# Fitting a minibinder to a Defective in cullin neddylation protein

The site on this target, a eukaryotic Defective in cullin neddylation protein, mixes oily side chains with charged groups and loop backbone. A binder must cover the former without stranding the latter, which give up water when buried. Our starting point is a helical minibinder of 81 residues. Every structure and binding effect here comes from computer prediction, not measurement.

Target sequence: MGVDPSDVTLLVLAWAMGASKMGYLTHQEWETGAGRLGGASSAAELQKELQALFQALLGDIERFRDLHSFTHRFCREDPRRKNIDVNSAVVMLGLLFKPTWPAHASSLCEYFSGHKQLAQRGVSHDEWMMALQFCREILPDCSNFQDDGAWPVLLDDYVEWRRAKDGNA

Starting binder: SMLRIALRVMQWLVNLGQELAKRKGDKDVAKTVDDYKKQLEGFRKEAAKPGLSDKEKKEIQDRVQEAANKLMKFAFEVMLR

Mutations always refer to the binder. Each design is built on and compared with the current lead, initially the starting binder, which has no reliably modelled placement on the target.

## M2H+Q65D+L80T

What is the expected effect of M2H+Q65D+L80T on binding? It is expected to diminish binding. The first helix loses a methionine, while the third gains an acid and trades leucine for the more polar threonine. Neither binder docks convincingly, so contacts cannot explain the decline.

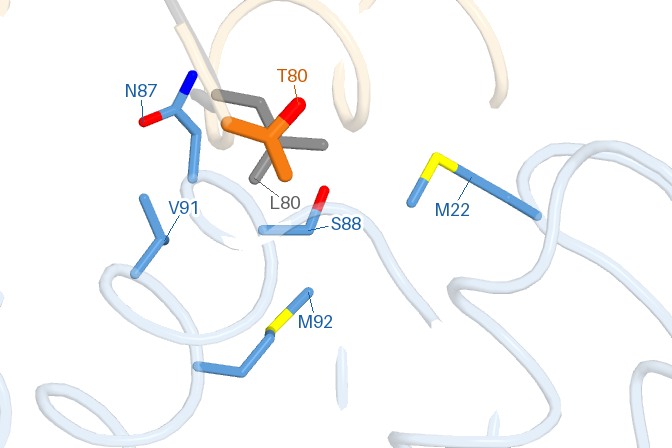
L80T near target Ser88, Val91 and Met92, with the old side chain gray, the new one orange and target residues blue. Each close-up shows one of several predicted models, with close polar atoms joined by dashes; a bond that most other predictions lack is treated as absent in the text.

## L20E+K58S+D62R

True or false: L20E+K58S+D62R would favor binding. False; it is predicted to disfavor binding. These mutations rearrange charges on the first and third helices, but the placement stays uncertain and none can be singled out.

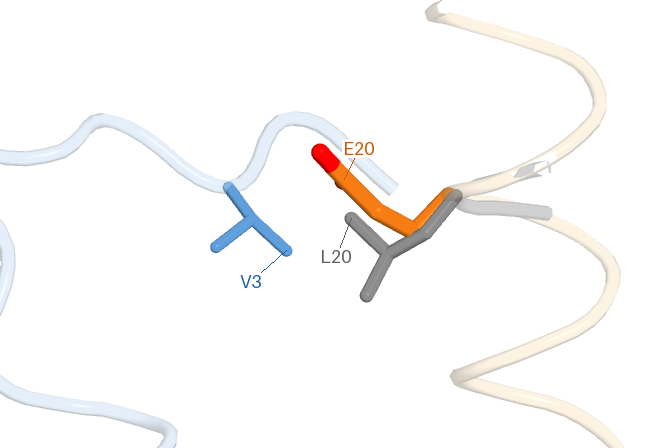
L20E near target Val3, with the old binder overlaid on the new pose.

## R23F

Could R23F weaken the interaction? Yes, the prediction is that it does. An aromatic ring replaces a positive charge in the first helix. Without a trustworthy pose, the reason remains open.

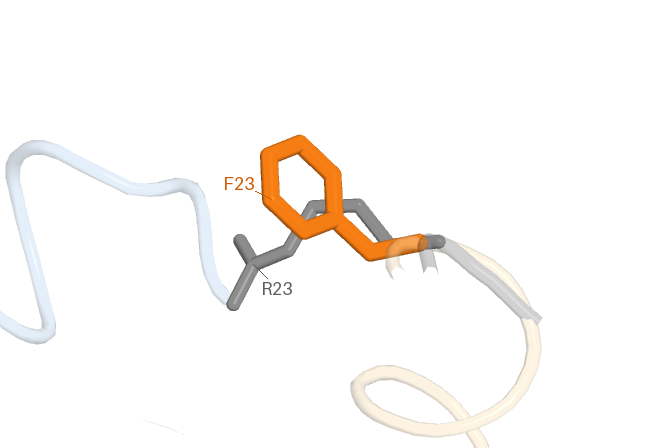
R23F with the old binder overlaid on the new pose and no target residue near enough to draw.

## K58S+N69M+F76W

With K58S+N69M+F76W, would the binder hold on more firmly? No, less firmly, according to the model. The third helix loses a charge and an amide and gains a larger ring. Docking is still too uncertain to interpret, and the starting binder remains the lead.

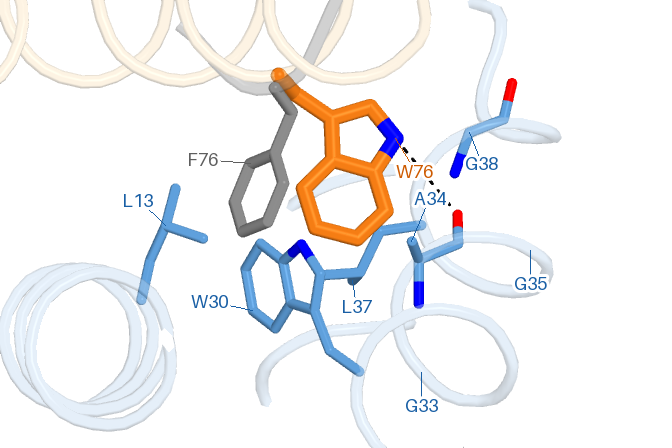
F76W near target Leu13, Trp30 and Leu37, with the old binder overlaid on the new pose.

## W12Y+F76R+M79N

How is W12Y+F76R+M79N expected to affect binding? It should diminish it. All three mutations make hydrophobic positions more polar, which might cost useful burial, but there are no dependable contacts to check that against.

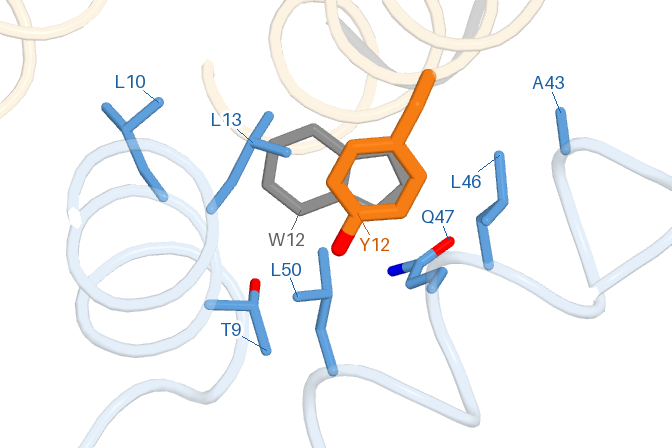
W12Y beside target Leu13, Leu46, Gln47 and Leu50.

## L16F

True or false: L16F would improve binding. True, and the predicted gain is large. The binder now has a credible pose, with Phe16 of the first helix resting against target Asp7 and Leu10. The broad, rigid ring plausibly covers this patch better than leucine, although the old contacts are unknown. This design becomes the lead.

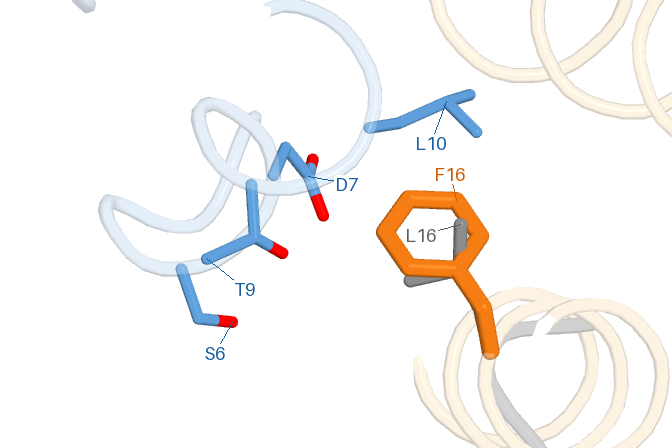
L16F beside target Ser6, Asp7, Thr9 and Leu10.

## W12F+Q65I+M79L

Might W12F+Q65I+M79L weaken the interaction? Unlikely; it is predicted to strengthen it. In the first helix, Phe12 keeps tryptophan's contacts with target Thr9, Leu13, Leu46, Gln47 and Leu50, but gives up Leu10, Ala43 and the hydrogen bond to Gln47.

In the third helix, Ile65 stays against target Trp30 while losing glutamine's hydrogen bond to His27. Leu79 retains target Asp7 but leaves Met92 and Leu95, and binder Met72 shifts from target Gly23 to Leu25. A better hydrophobic fit may outweigh the lost bonds, though no single mutation can take the credit. All three carry forward.

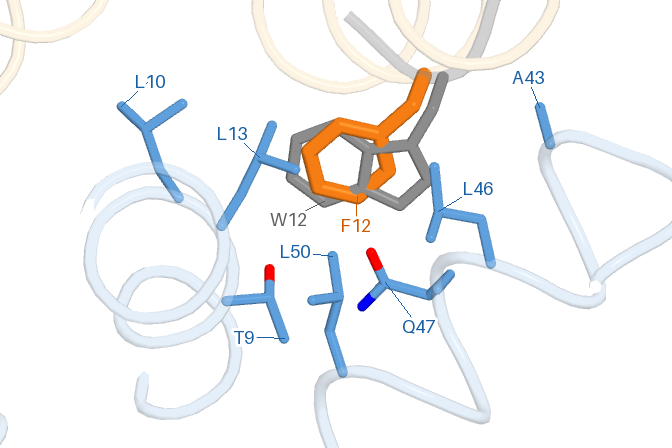
W12F among target Thr9, Leu13, Leu46, Gln47 and Leu50.

## I5F

Would a binder carrying I5F grip the target more firmly? Yes, it is predicted to. Ile5, early in the first helix, reaches only target Ala34, whereas Phe5 spreads across Trp30, Gly33, Ala34, Leu37 and Gly38. Glycine and alanine leave a shallow surface that probably suits a flat ring. Binder Leu79 also picks up target Val91, and I5F joins the lead.

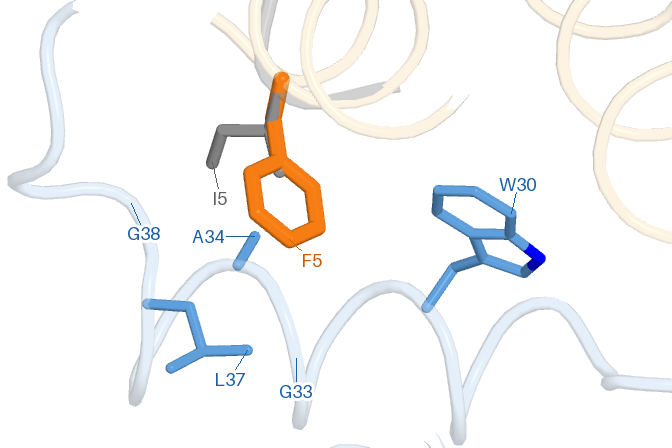
I5F against target Trp30, Gly33, Ala34, Leu37 and Gly38.

## L80I

What should L80I do to binding? It is expected to have essentially no effect. At the end of the third helix, both isomers touch target Ser88 and Met92, with isoleucine exchanging Val91 for Asn87. The position appears to tolerate either shape, and Leu80 stays.

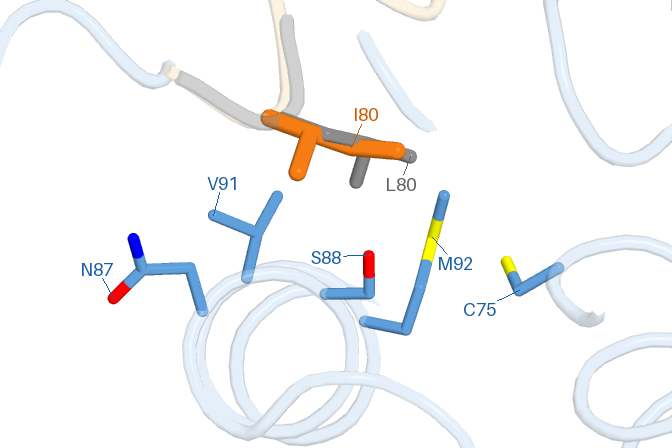
L80I near target Asn87, Ser88, Val91 and Met92.

## A6I

True or false: A6I would favor binding. False; predicted binding is about the same. The larger side chain in the first helix still meets only target Trp30. Binder Met2 trades target Ala34 for His27, to which binder Gln61 now hydrogen-bonds, without net benefit. The lead keeps Ala6.

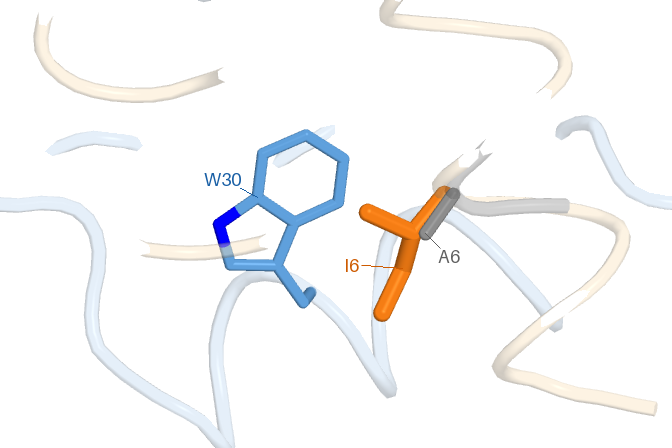
A6I beside target Trp30.

## F16Y

Could F16Y loosen the interaction? Unlikely; it is predicted to stay similar. Tyrosine preserves the ring's contacts with target Asp7 and Leu10 and adds a hydrogen bond to the Asp7 backbone. Binder Arg23 meanwhile loses its bond to the backbone of target Gly2, so the changes may cancel. Phe16 is retained.

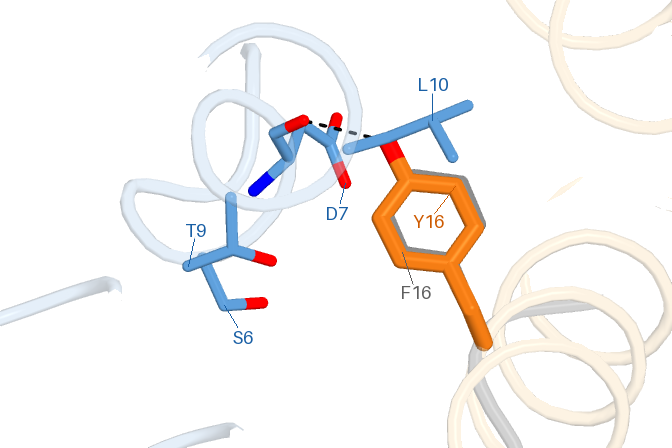
F16Y beside target Asp7 and Leu10.

## A6Q

Had the binder carried A6Q, would it hold more firmly? No, about as firmly as before in the model. Glutamine leans on target Trp30 just as alanine does, while binder Asp62 and Ile65 gain contact with target His27. Position 6 seems indifferent to these differences in size and polarity, and the lead is unchanged.

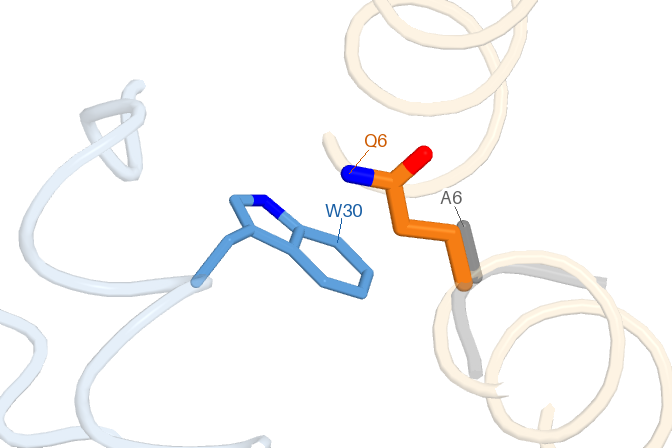
A6Q next to target Trp30.

## V9W

What effect on binding is expected from V9W? It is expected to diminish binding sharply. Val9, in the first helix, sits against target Trp30, and tryptophan reaches Leu13 as well. However, binder Phe5 leaves target Gly33 and Gly38 and meets Met17, while binder Ala68 loses target Trp30. Despite new contacts elsewhere, the bulky ring probably forces its neighbors out of place. Val9 stays.

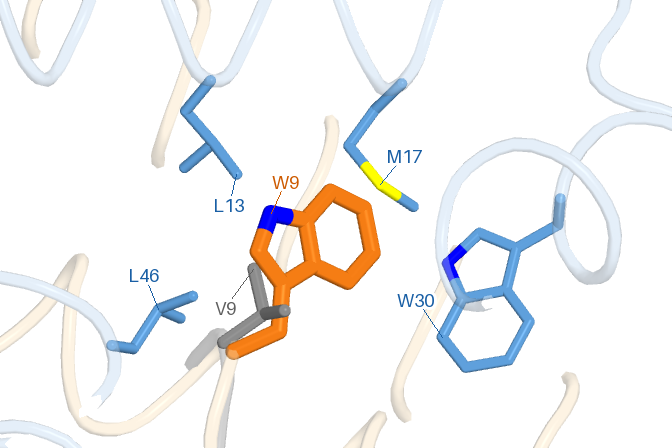
V9W among target Leu13, Met17, Trp30 and Leu46.

## M2W+R8L+V9G

True or false: M2W+R8L+V9G would strengthen binding. False; the model leaves it roughly unaffected. Along the first helix, Trp2 keeps target Trp30 and Glu31 and swaps Ala34 for His27. Leu8 loses arginine's hydrogen bond to the target Ala40 backbone and its Ser41 contact, but reaches Ala43 and Leu46. Gly9 only grazes target Trp30 and Leu46.

Binder Arg4 now bonds to the backbone of target Gly38 and Ala40, and binder Asp62 to target His27. Gains may be masking losses, so no mutation is shown to be neutral alone. None is kept.

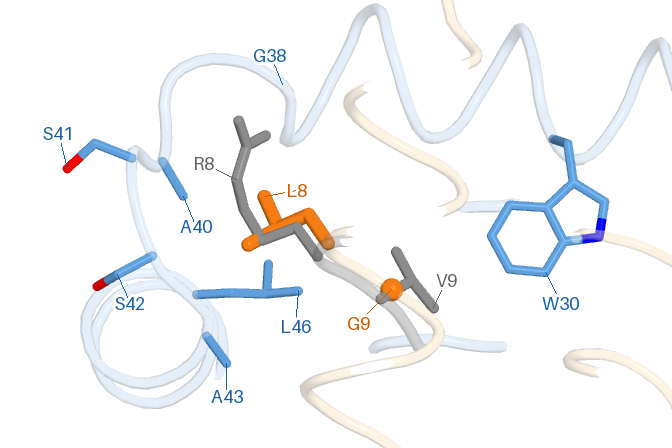
R8L and V9G near target Trp30, Ala40, Ser42, Ala43 and Leu46.

## F5Y+N69L+K73M

Could F5Y+N69L+K73M weaken the interaction? Yes, weaker binding is predicted. Tyr5 hydrogen-bonds to the backbone of target Gly33 and Ala34 but no longer lies against Leu37 or Gly38. In the third helix, Leu69 stays beside target Gly23 and Leu25, yet cannot make asparagine's hydrogen bonds to Trp30 and the Leu25 backbone. Met73 exchanges target Met22 for Phe74.

Binder Met72 and Leu79 also lose target Leu25 and Val91, respectively. Poorer ring coverage and the missing asparagine bonds are both plausible causes. The lead stands.

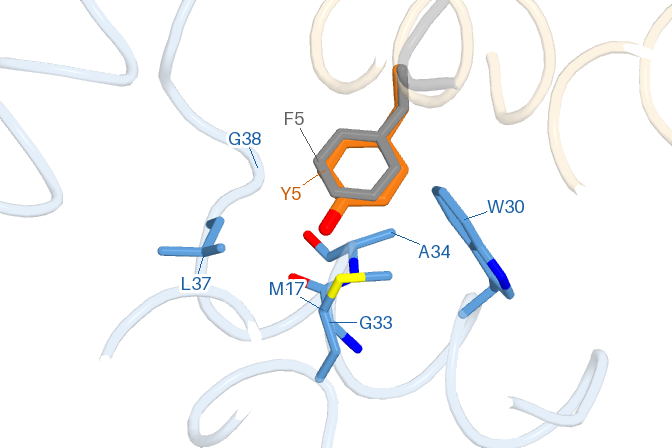
F5Y near target Trp30, Gly33, Ala34, Leu37 and Gly38.

## F5M+L13M+Q61H

With F5M+L13M+Q61H, would the binder hold on more tightly? No, it is predicted to hold far less tightly. Flexible Met5 merely brushes target Ala34 and Gly38, where the ring covered a broad patch. Binder Met13, in the first helix, makes closer contact with target Leu13, while His61 in the third remains as marginal to target His27 as glutamine was.

Again, binder Met72 and Leu79 lose target Leu25 and Val91. Removing the ring is the likeliest cause, consistent with I5F, but it is not isolated here. These mutations are dropped.

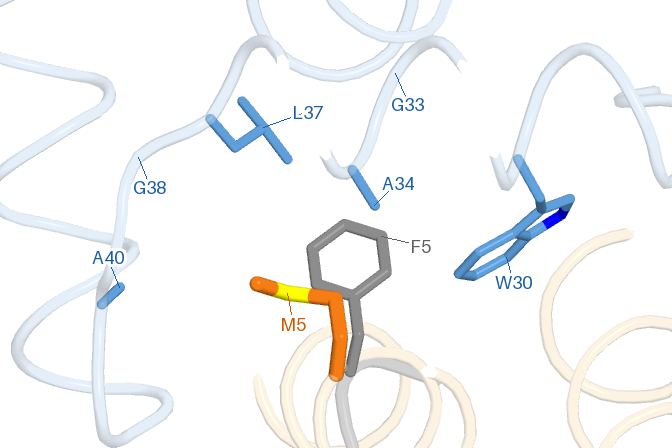
F5M near target Trp30, Ala34, Leu37 and Gly38.

## L20I

What is L20I expected to do to binding? It should make little difference. Leu20, in the first helix, only skims target Gly2 and Asp7, and isoleucine skims Asp7 alone. Binder Ala75 gains target Leu10, but position 20 seems too peripheral for this swap to matter. Leu20 stays.

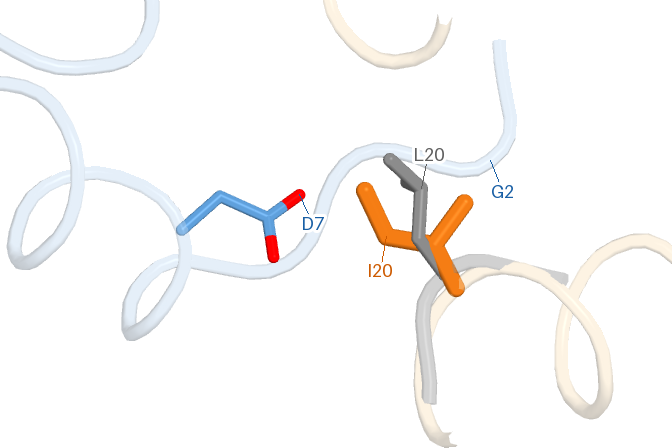
L20I near target Gly2 and Asp7.

## The resulting binder

The best design overall carries I5F+W12F+L16F+Q65I+M79L. Its modelled interface is confident, and it is predicted to bind far better than the starting binder.

Final binder: SMLRFALRVMQFLVNFGQELAKRKGDKDVAKTVDDYKKQLEGFRKEAAKPGLSDKEKKEIQDRVIEAANKLMKFAFEVLLR

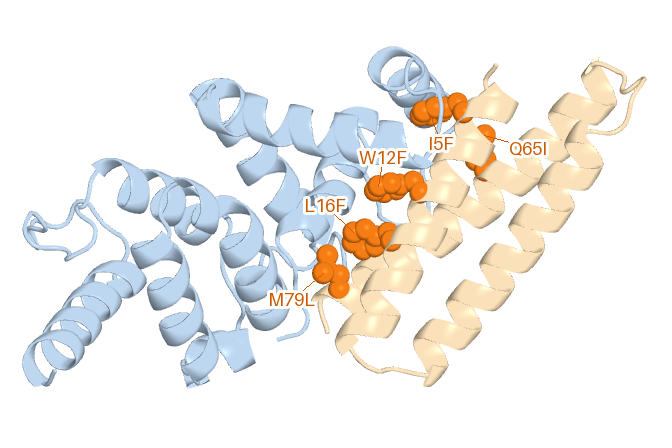
The whole final complex, with the target pale blue, the binder pale orange and side chains that differ from the start as orange spheres.

## What this target wants from a binder

The predictions favor a row of aromatic rings along the binder's first helix. The clearest evidence supports phenylalanine at position 5, over the target stretch from Trp30 to Gly38, and phenylalanine or tyrosine at 16, against target Asp7 and Leu10. Phe12 sits among target Leu13, Leu46 and Leu50, although its benefit is seen only alongside Q65I and M79L.

The third helix supplies further hydrophobic contact: Ile65 on target Trp30, Met72 on Leu13 and Leu25, Phe76 among Leu10, Leu11, Ala14, Met22, Phe74 and Met92, and Leu79 and Leu80 around Val91. The modelled polar anchors are binder Asn69, bonded to target Trp30 and the Leu25 backbone, binder Arg23, in a salt bridge with target Asp7, and the seemingly more replaceable Arg8, bonded to the target Ala40 backbone.

Binder positions 6, 20 and 80 tolerate the single substitutions tried. The predictions argue against tryptophan at position 9 and, less directly, against giving up Phe5 or Asn69. On this surface they favor side chains that fit the available space, while extra bulk or an extra hydrogen bond does not reliably help.